Reviewing a minibinder against a DinB superfamily protein

DinB superfamily protein target: MDTIEKASLLRFSELIELLYQASTHPHGFQPFLELPVSEFNLADVALHIHNTTSNAVEAAWIAGPKTDVLIEFVENNLEEGNYIHDYIDNAPPSRFYTLLGDIGRRDSQYLTPRQKLVDKWFDDNQMLDVSSAVISRLENQIAMFSMHRDISAQAFSRDDVLILNELIPPHSTRV

Starting minibinder: MRGKSARRLRRHIEAARRRNDGRSTAVINRSGRVVWRHENQLLIVPRDTPAIRRVLREYGVPVFYI

A model of the two together, with the target as the first chain:
């Protein structure tokens, strides 16, 4: 990714931080979410706000060719069975972690029934890998950036992650 | 407390109405959560309360159950 693309991604991070507080801004996230879809060959991307007490999505902005699949995920409360949060919620913030490179897919025999539903959703929709980052933390809310690649792409590489980390604001929020 | 979710939902619906066709929908899932949607924006309200239903009805937002 060249310097011009890095500057665009840095602006995106600043816009996310500003618009996170507004929550209702009608145009703020969509154009910027489309950029990583094309740059990283994504099936979908979501900026989502997660309530740490309830473990549930409270708001989301989504983009990509498979957004209908993400909407189903949210409507069926599947995020509560997404075991990547066990890893990411306890890891250093302000960087991306990948399912295949960092976390590892759990063997089905070690999944709870709810986690099996998430795993089935992942396979049914031919997803291959996930890259997720905590962007910001407020009182009871976490803003997260999550990206899927399906089987038409390849797992996120180390170089992919280094570039994706440029999306995180330069000043991390610690609470 | 109970009014915060209804006020937030109202603001999102009003913002959506200012854009394009302004159409939004709501799904009430088995746990009683309300998933409001306009285009690729989602707002999740944790409880299906009378105040929430009143807002959805006031703006004519179609409601579906799953």
């Amino acid at each position: 990714m060249d310097t011009i693309e890095k500057a665009s991604l840095l602006r995106f991070s600043e816009l996310i931080e500003l618009l996170y507080q507004a929550s209702t801004h009608p145009h703020g996230f969509q154009p910027f979410l489309e950029l990583p879809v094309s740059e990283f060959n994504l099936a979908d991307v979501a900026l989502h706000i997660h309530n740490t007490t309830s473990n549930a999505v409270e708001a989301a902005w989504i983009a990509g060719p498979k957004t209908d699949v993400l909407i189903e995920f949210v409507e069926n409360n599947l995020e509560e069975g997404n075991y990547i949060h066990d890893y990411i919620d306890n890891a250093p913030p302000s960087r991306f972690y990948t399912l295949l490179g960092d976390i590892g897919r759990r063997d089905s025999q070690y999944l709870t029934p709810r986690q099996k539903l998430v795993d089935k959703w992942f396979d049914d929709n031919q997803m291959l890998d996930v890259s997720s980052a905590v962007i910001s933390r407020l009182e009871n809310q976490i803003a997260m950036f999550s990206m899927h690649r399906d089987i038409s792409a390849q797992a996120f590489s180390r170089d992919d992650v280094l570039i994706l980390n440029e999306l995180i604001p330069p000043h991390s929020t610690r609470v | 407390m109970r009014g915060k979710s209804a006020r937030r939902l109202r603001r999102h619906i009003e913002a959506a109405r200012r854009r394009n066709d302004g159409r939004s929908t709501a799904v009430i899932n088995r746990s009683g959560r309300v998933v409001w949607r306009h285009e690729n924006q989602l707002l999740i309200v944790p409880r299906d309360t009378p105040a929430i239903r009143r807002v959805l009805r006031e703006y004519g937002v179609p409601v579906f159950y799953i």

Every structure and outcome here comes from computational prediction, not from an assay.

1. Swapping the binder's alanine 15 to aspartate, valine 27 to leucine and glutamine 41 to arginine is expected to reduce affinity. Arg41, on strand 3, stays against target Trp61 and adds a hydrogen bond to the backbone of target Pro26. However, binder Arg33 loses its hydrogen bond to target Asn77 and its salt bridge to target Glu80, which may outweigh the gain. The starting design remains the parent, the best so far on which each step builds.

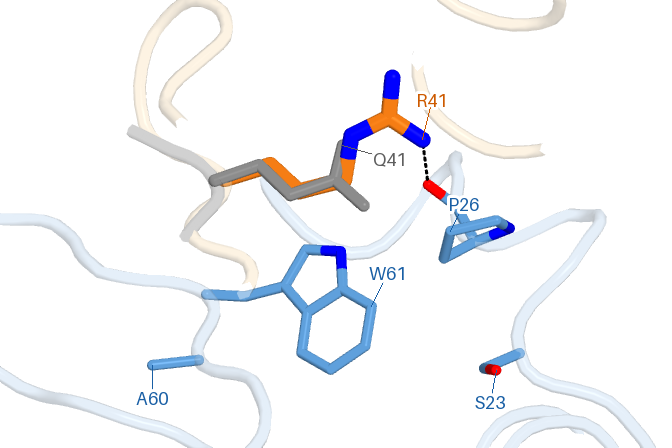
Glutamine 41 to arginine, with the old side chain gray, the new one orange and target residues, including Pro26 and Trp61, blue. Here and below, any dashes link polar atoms that lie close in one sampled model; the discussion ignores those that don't recur across predictions.

2. With arginine 19 to alanine, valine 27 to alanine and valine 35 to phenylalanine, predicted affinity is much lower. On strand 1, Ala27 hardly reaches target Glu75, which valine rests against. Ala19 and Phe35 keep their predecessors' partners, so lost packing at 27 may contribute, though the contacts do not explain so large a drop.

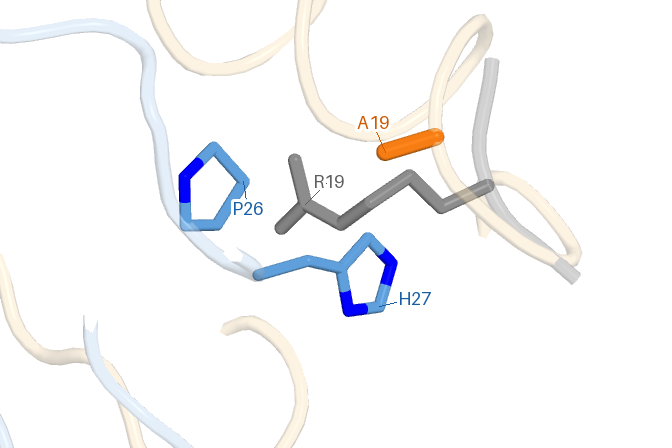
Arginine 19 to alanine beside target Pro26 and His27.

3. Asparagine 29 to alanine, serine 31 to phenylalanine and glutamine 41 to arginine together rank far lower. In the parent, Asn29 on strand 1 and Ser31 in the following loop both hydrogen-bond to target Asn77, and Asn29 also bonds to the backbone of target Glu75. Neither replacement side chain can do this, which may be why the variant cannot be placed reliably.

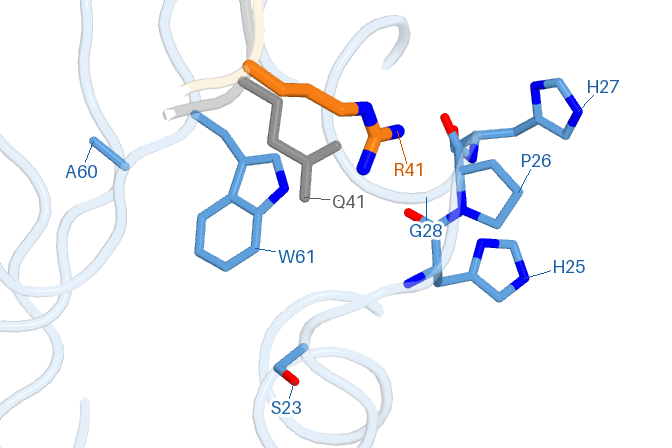
Glutamine 41 to arginine, overlaid on the parent's pose near target Pro26 and Trp61.

4. Changing valine 35 to leucine, arginine 37 to glycine and leucine 43 to glutamine makes the modelled interaction much weaker, and its geometry is uncertain. The parent's Val35 and Arg37, on strand 2, cover the target helix at Ile71, Val74 and Glu75. Glycine removes part of that cover and may also loosen the strand.

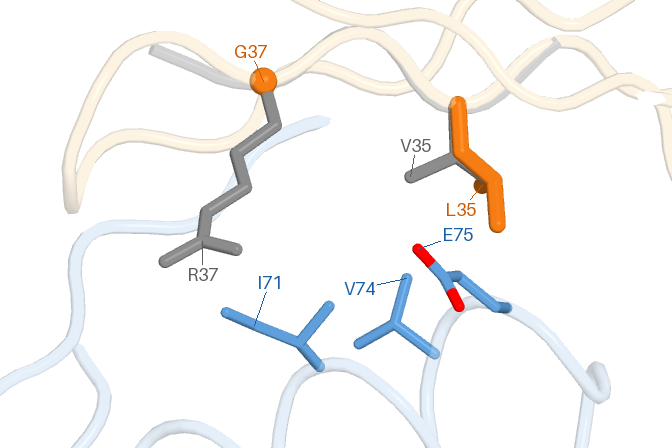
Valine 35 to leucine and arginine 37 to glycine, overlaid on the parent's pose by target Ile71, Val74 and Glu75.

5. Arginine 11 to lysine, alanine 15 to glycine, asparagine 29 to threonine and isoleucine 44 to proline are predicted to be very harmful together. The binder docks differently, and position 44 loses its packing and its backbone hydrogen bond with target Glu58. Proline lacks an amide hydrogen and probably disrupts this strand pairing, while Thr29 keeps neither of asparagine's bonds.

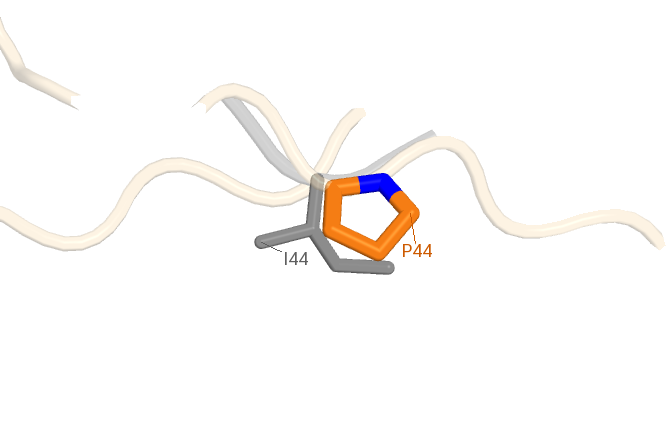
Isoleucine 44 to proline, with the parent overlaid on the variant's pose and no target residue near enough to draw.

6. The design with histidine 12 to phenylalanine, arginine 19 to tyrosine and leucine 43 to isoleucine ranks lower. The binder shifts: Phe12 finds no lasting partner, and Tyr19 keeps target Pro26 but loses target His27. A looser fit of helix 1, which carries both swaps, is a plausible cause.

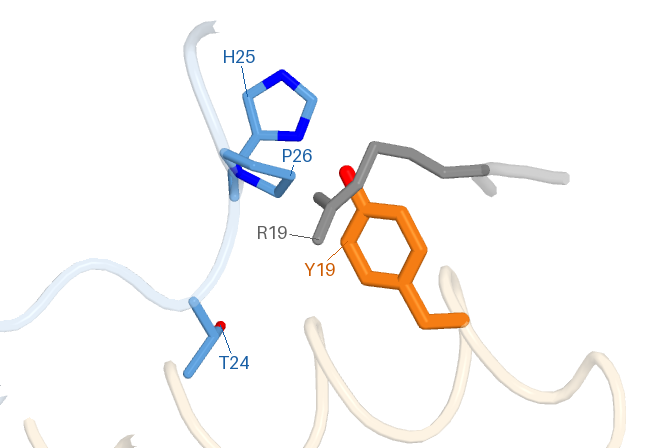
Arginine 19 to tyrosine near target Thr24, His25 and Pro26, with the parent overlaid on the variant's pose.

7. After swapping methionine 1 to serine, arginine 33 to lysine, asparagine 40 to glycine and glutamine 41 to glutamate, predicted affinity is lower. Lys33, on strand 2, loses arginine's bonds to target Asn77 and Glu80, and binder Ser31 also lets go of that asparagine. Gly40 keeps the backbone bond to target Ile62 and Glu41 still meets target Trp61, so the thinner polar network may be responsible.

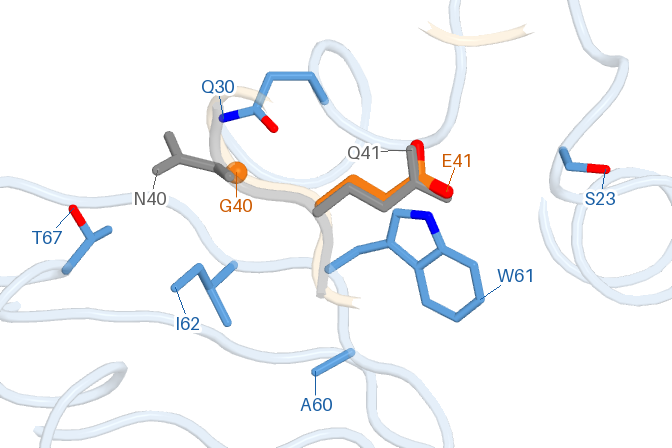
Asparagine 40 to glycine and glutamine 41 to glutamate near target Trp61 and Ile62.

8. Combining valine 27 to threonine, asparagine 40 to glycine and phenylalanine 64 to arginine is expected to enhance affinity. Threonine preserves valine's branched shape and packing against target Glu75, and its hydroxyl adds a hydrogen bond. Arg64, on strand 4, brings a positive charge near the same glutamate, while loop residue Gly40 retains only its backbone bond to target Ile62. Better pairing with the glutamate may offset polar bonds lost by binder Ser31 and Arg33, though no swap is isolated. This design becomes the parent.

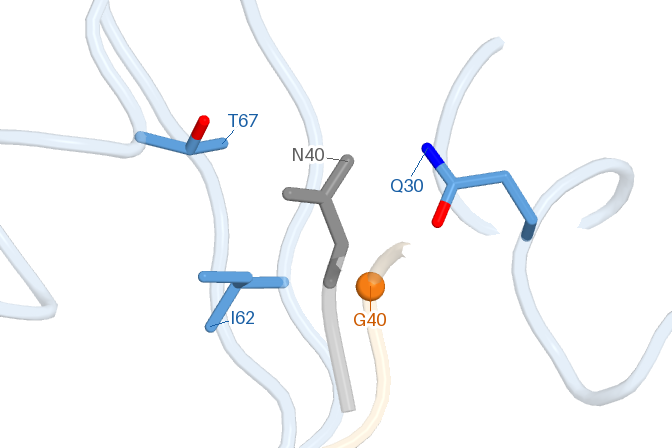
Asparagine 40 to glycine among target Gln30, Ile62 and Thr67.

9. Arginine 33 to alanine, glutamine 41 to tyrosine, leucine 42 to lysine and leucine 43 to tyrosine leave the modelled interaction far weaker. No dependable arrangement emerges. The parent's Leu42, on strand 3, sits among target Ala60, Ile62 and Ile71, where burying a charge is probably costly. Ala33 also cannot make arginine's salt bridge, which in this parent is to target Glu79.

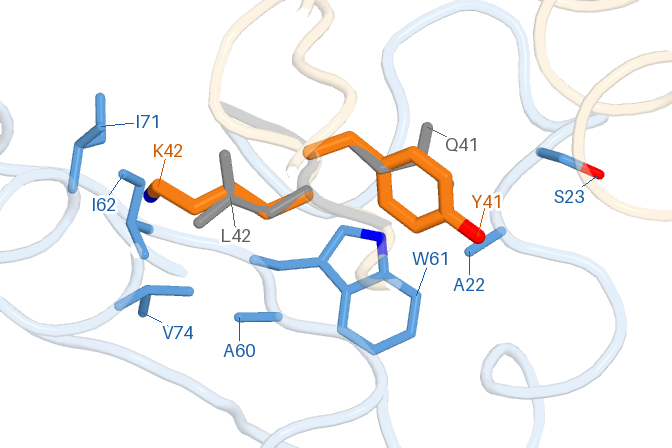
Leucine 42 to lysine and glutamine 41 to tyrosine, overlaid on the parent's pose near target Trp61, Ile62 and Ile71.

10. This step takes threonine 27 to valine, asparagine 29 to threonine, glycine 40 to asparagine and leucine 42 to valine, and ranks much lower. Val42 keeps the backbone bond to target Ala60 but falls short of target Ile62 and Ile71, suggesting that reach matters as well as hydrophobicity. The hydrogen bonds from binder positions 27 and 29 also vanish, and a new one from Asn40 to target Gln30 does not appear to compensate.

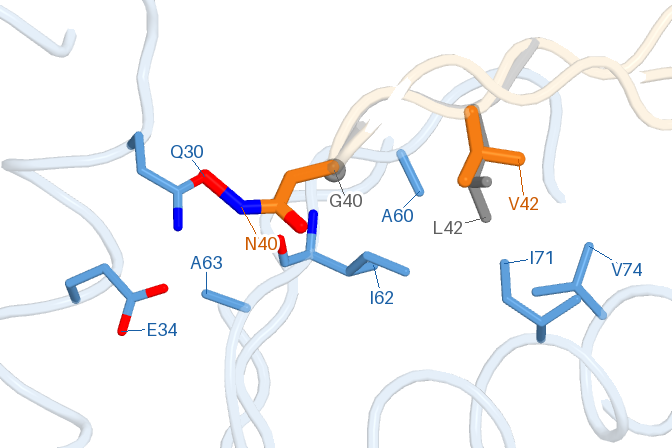
Glycine 40 to asparagine and leucine 42 to valine with target Gln30, Ala60, Ile62 and Ile71.

11. Swapping asparagine 29 to arginine, valine 35 to glutamate and arginine 37 to methionine is expected to reduce affinity sharply. The binder's placement is unclear, leaving only the parent as a guide. Methionine cannot keep the salt bridge to target Asp68, Glu35 would face the like charge of target Glu75, and arginine may be too long to reproduce Asn29's bonds.

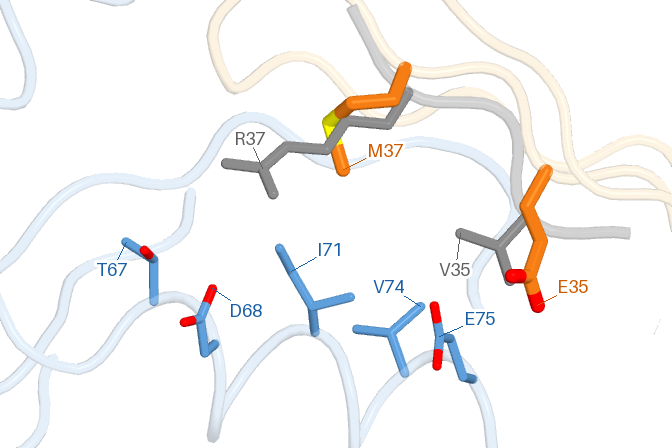
Arginine 37 to methionine and valine 35 to glutamate beside target Asp68, Ile71 and Glu75.

12. Together, arginine 19 to lysine, arginine 33 to isoleucine, leucine 42 to histidine and arginine 64 to glycine are predicted to be severely harmful. The complex is too uncertain to read. Polar histidine probably suits leucine's hydrophobic site poorly, and the swaps at 33 and 64 remove positive charges near target Glu79 and Glu75.

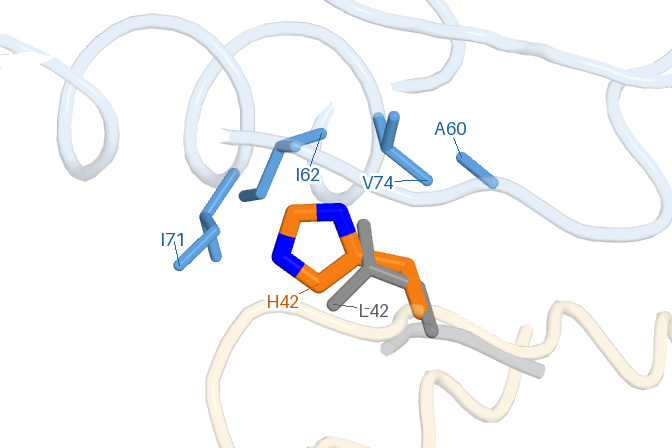
Leucine 42 to histidine, overlaid on the parent's pose among target Ala60, Ile62, Ile71 and Val74.

13. With threonine 27 to valine, arginine 33 to lysine and glutamine 41 to glutamate, predicted affinity is essentially unchanged. Val27 gives up the hydrogen bond to target Glu75, but Lys33 forms a salt bridge with target Glu80 and binder Ser31 regains target Asn77. These changes may cancel out, and the parent stays.

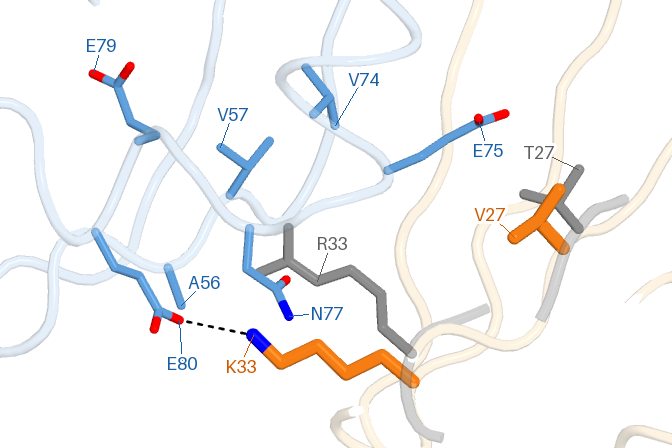
Arginine 33 to lysine and threonine 27 to valine near target Glu75, Asn77 and Glu80.

14. Asparagine 20 to aspartate, serine 31 to glutamate, glycine 40 to asparagine and arginine 64 to glutamate give a design that ranks far lower. None of the new carboxylates holds a target contact, and binder Thr27 and Asn29 lose their hydrogen bonds to target Glu75. Repulsion of Glu31 and Glu64 by this acidic stretch of the target is a likely reason.

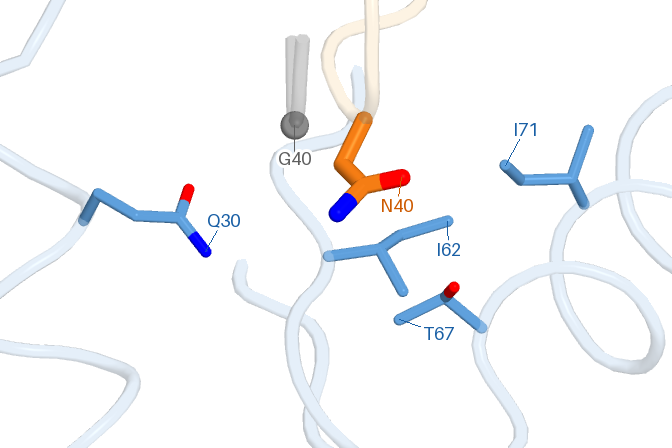
Glycine 40 to asparagine beside target Ile62 and Thr67.

15. On changing asparagine 20 to glutamine, arginine 33 to leucine, arginine 37 to tryptophan and isoleucine 44 to methionine, the modelled interaction gets much weaker. Trp37 lies against target Ile62, Ile71 and Val74, but the binder shifts and both arginine salt bridges disappear. Met44 merely grazes target Glu58, without isoleucine's packing or backbone bond. The added aromatic surface apparently cannot replace these specific contacts.

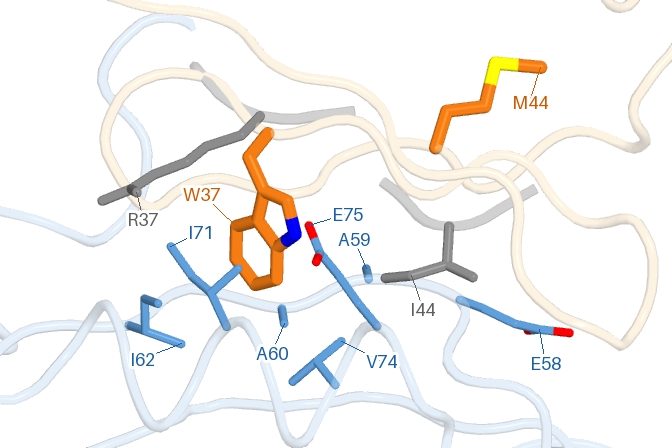
Arginine 37 to tryptophan and isoleucine 44 to methionine with target Glu58, Ile62, Ile71 and Val74.

16. With arginine 11 to glutamate, histidine 12 to phenylalanine, glycine 32 to aspartate and glutamine 41 to glutamate, predicted affinity is higher. On helix 1, Phe12 trades histidine's contact with target Ser23 for the rings of target His25 and Trp61. Glu41 adds a hydrogen bond to that tryptophan, presumably at its indole NH, while Glu11 and Asp32 make no lasting contact. Binder Ser31 and Arg33 again bond to target Asn77. Phe12 and Glu41 each appear earlier in designs that do not improve, so any benefit seems to depend on context. All four swaps are kept.

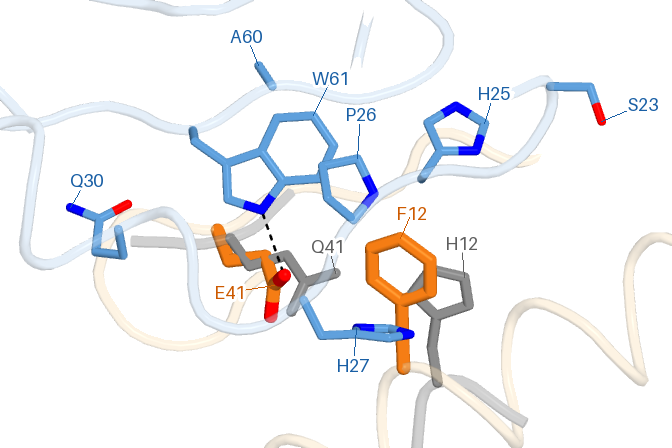
Glutamine 41 to glutamate and histidine 12 to phenylalanine around target Ser23, His25 and Trp61.

The best design carries the swaps from steps 8 and 16, ranks higher than the start and has a confidently predicted interface: MRGKSARRLREFIEAARRRNDGRSTATINRSDRVVWRHEGELLIVPRDTPAIRRVLREYGVPVRYI

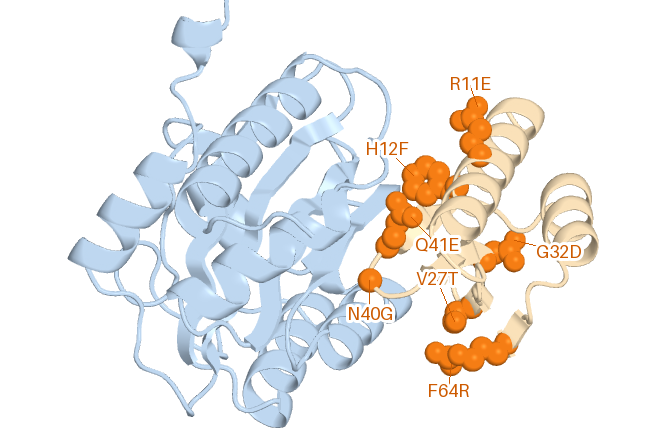
The whole final complex, with the target pale blue, the binder pale orange and side chains that differ from the start as orange spheres.

The predictions favor a binder whose backbone at positions 40, 42 and 44 pairs with the target strand at Ile62, Ala60 and Glu58. Glycine suffices at 40, while leucine at 42 and isoleucine at 44 supply hydrophobic side chains that reach the target helix. Beside this strand, the preferred design places an aromatic ring at 12 and a hydrogen-bond acceptor at 41 against target Trp61.

Along the acidic target helix and its adjoining loop, the predictions favor hydrogen-bonding and positive groups. Binder Thr27 and Arg64 engage target Glu75, with binder Val35 and Ile66 packed against it. Binder Asn29, Ser31 and Arg33 surround target Asn77, and binder Arg33 and Arg37 pair with target Glu80 and Asp68, respectively.

Designs rank lower with proline at 44, a shorter or polar residue at 42, any tested replacement of Asn29 or Arg37, or acids at 31, 35 and 64. Because the swaps always come in groups, each of these preferences remains an inference.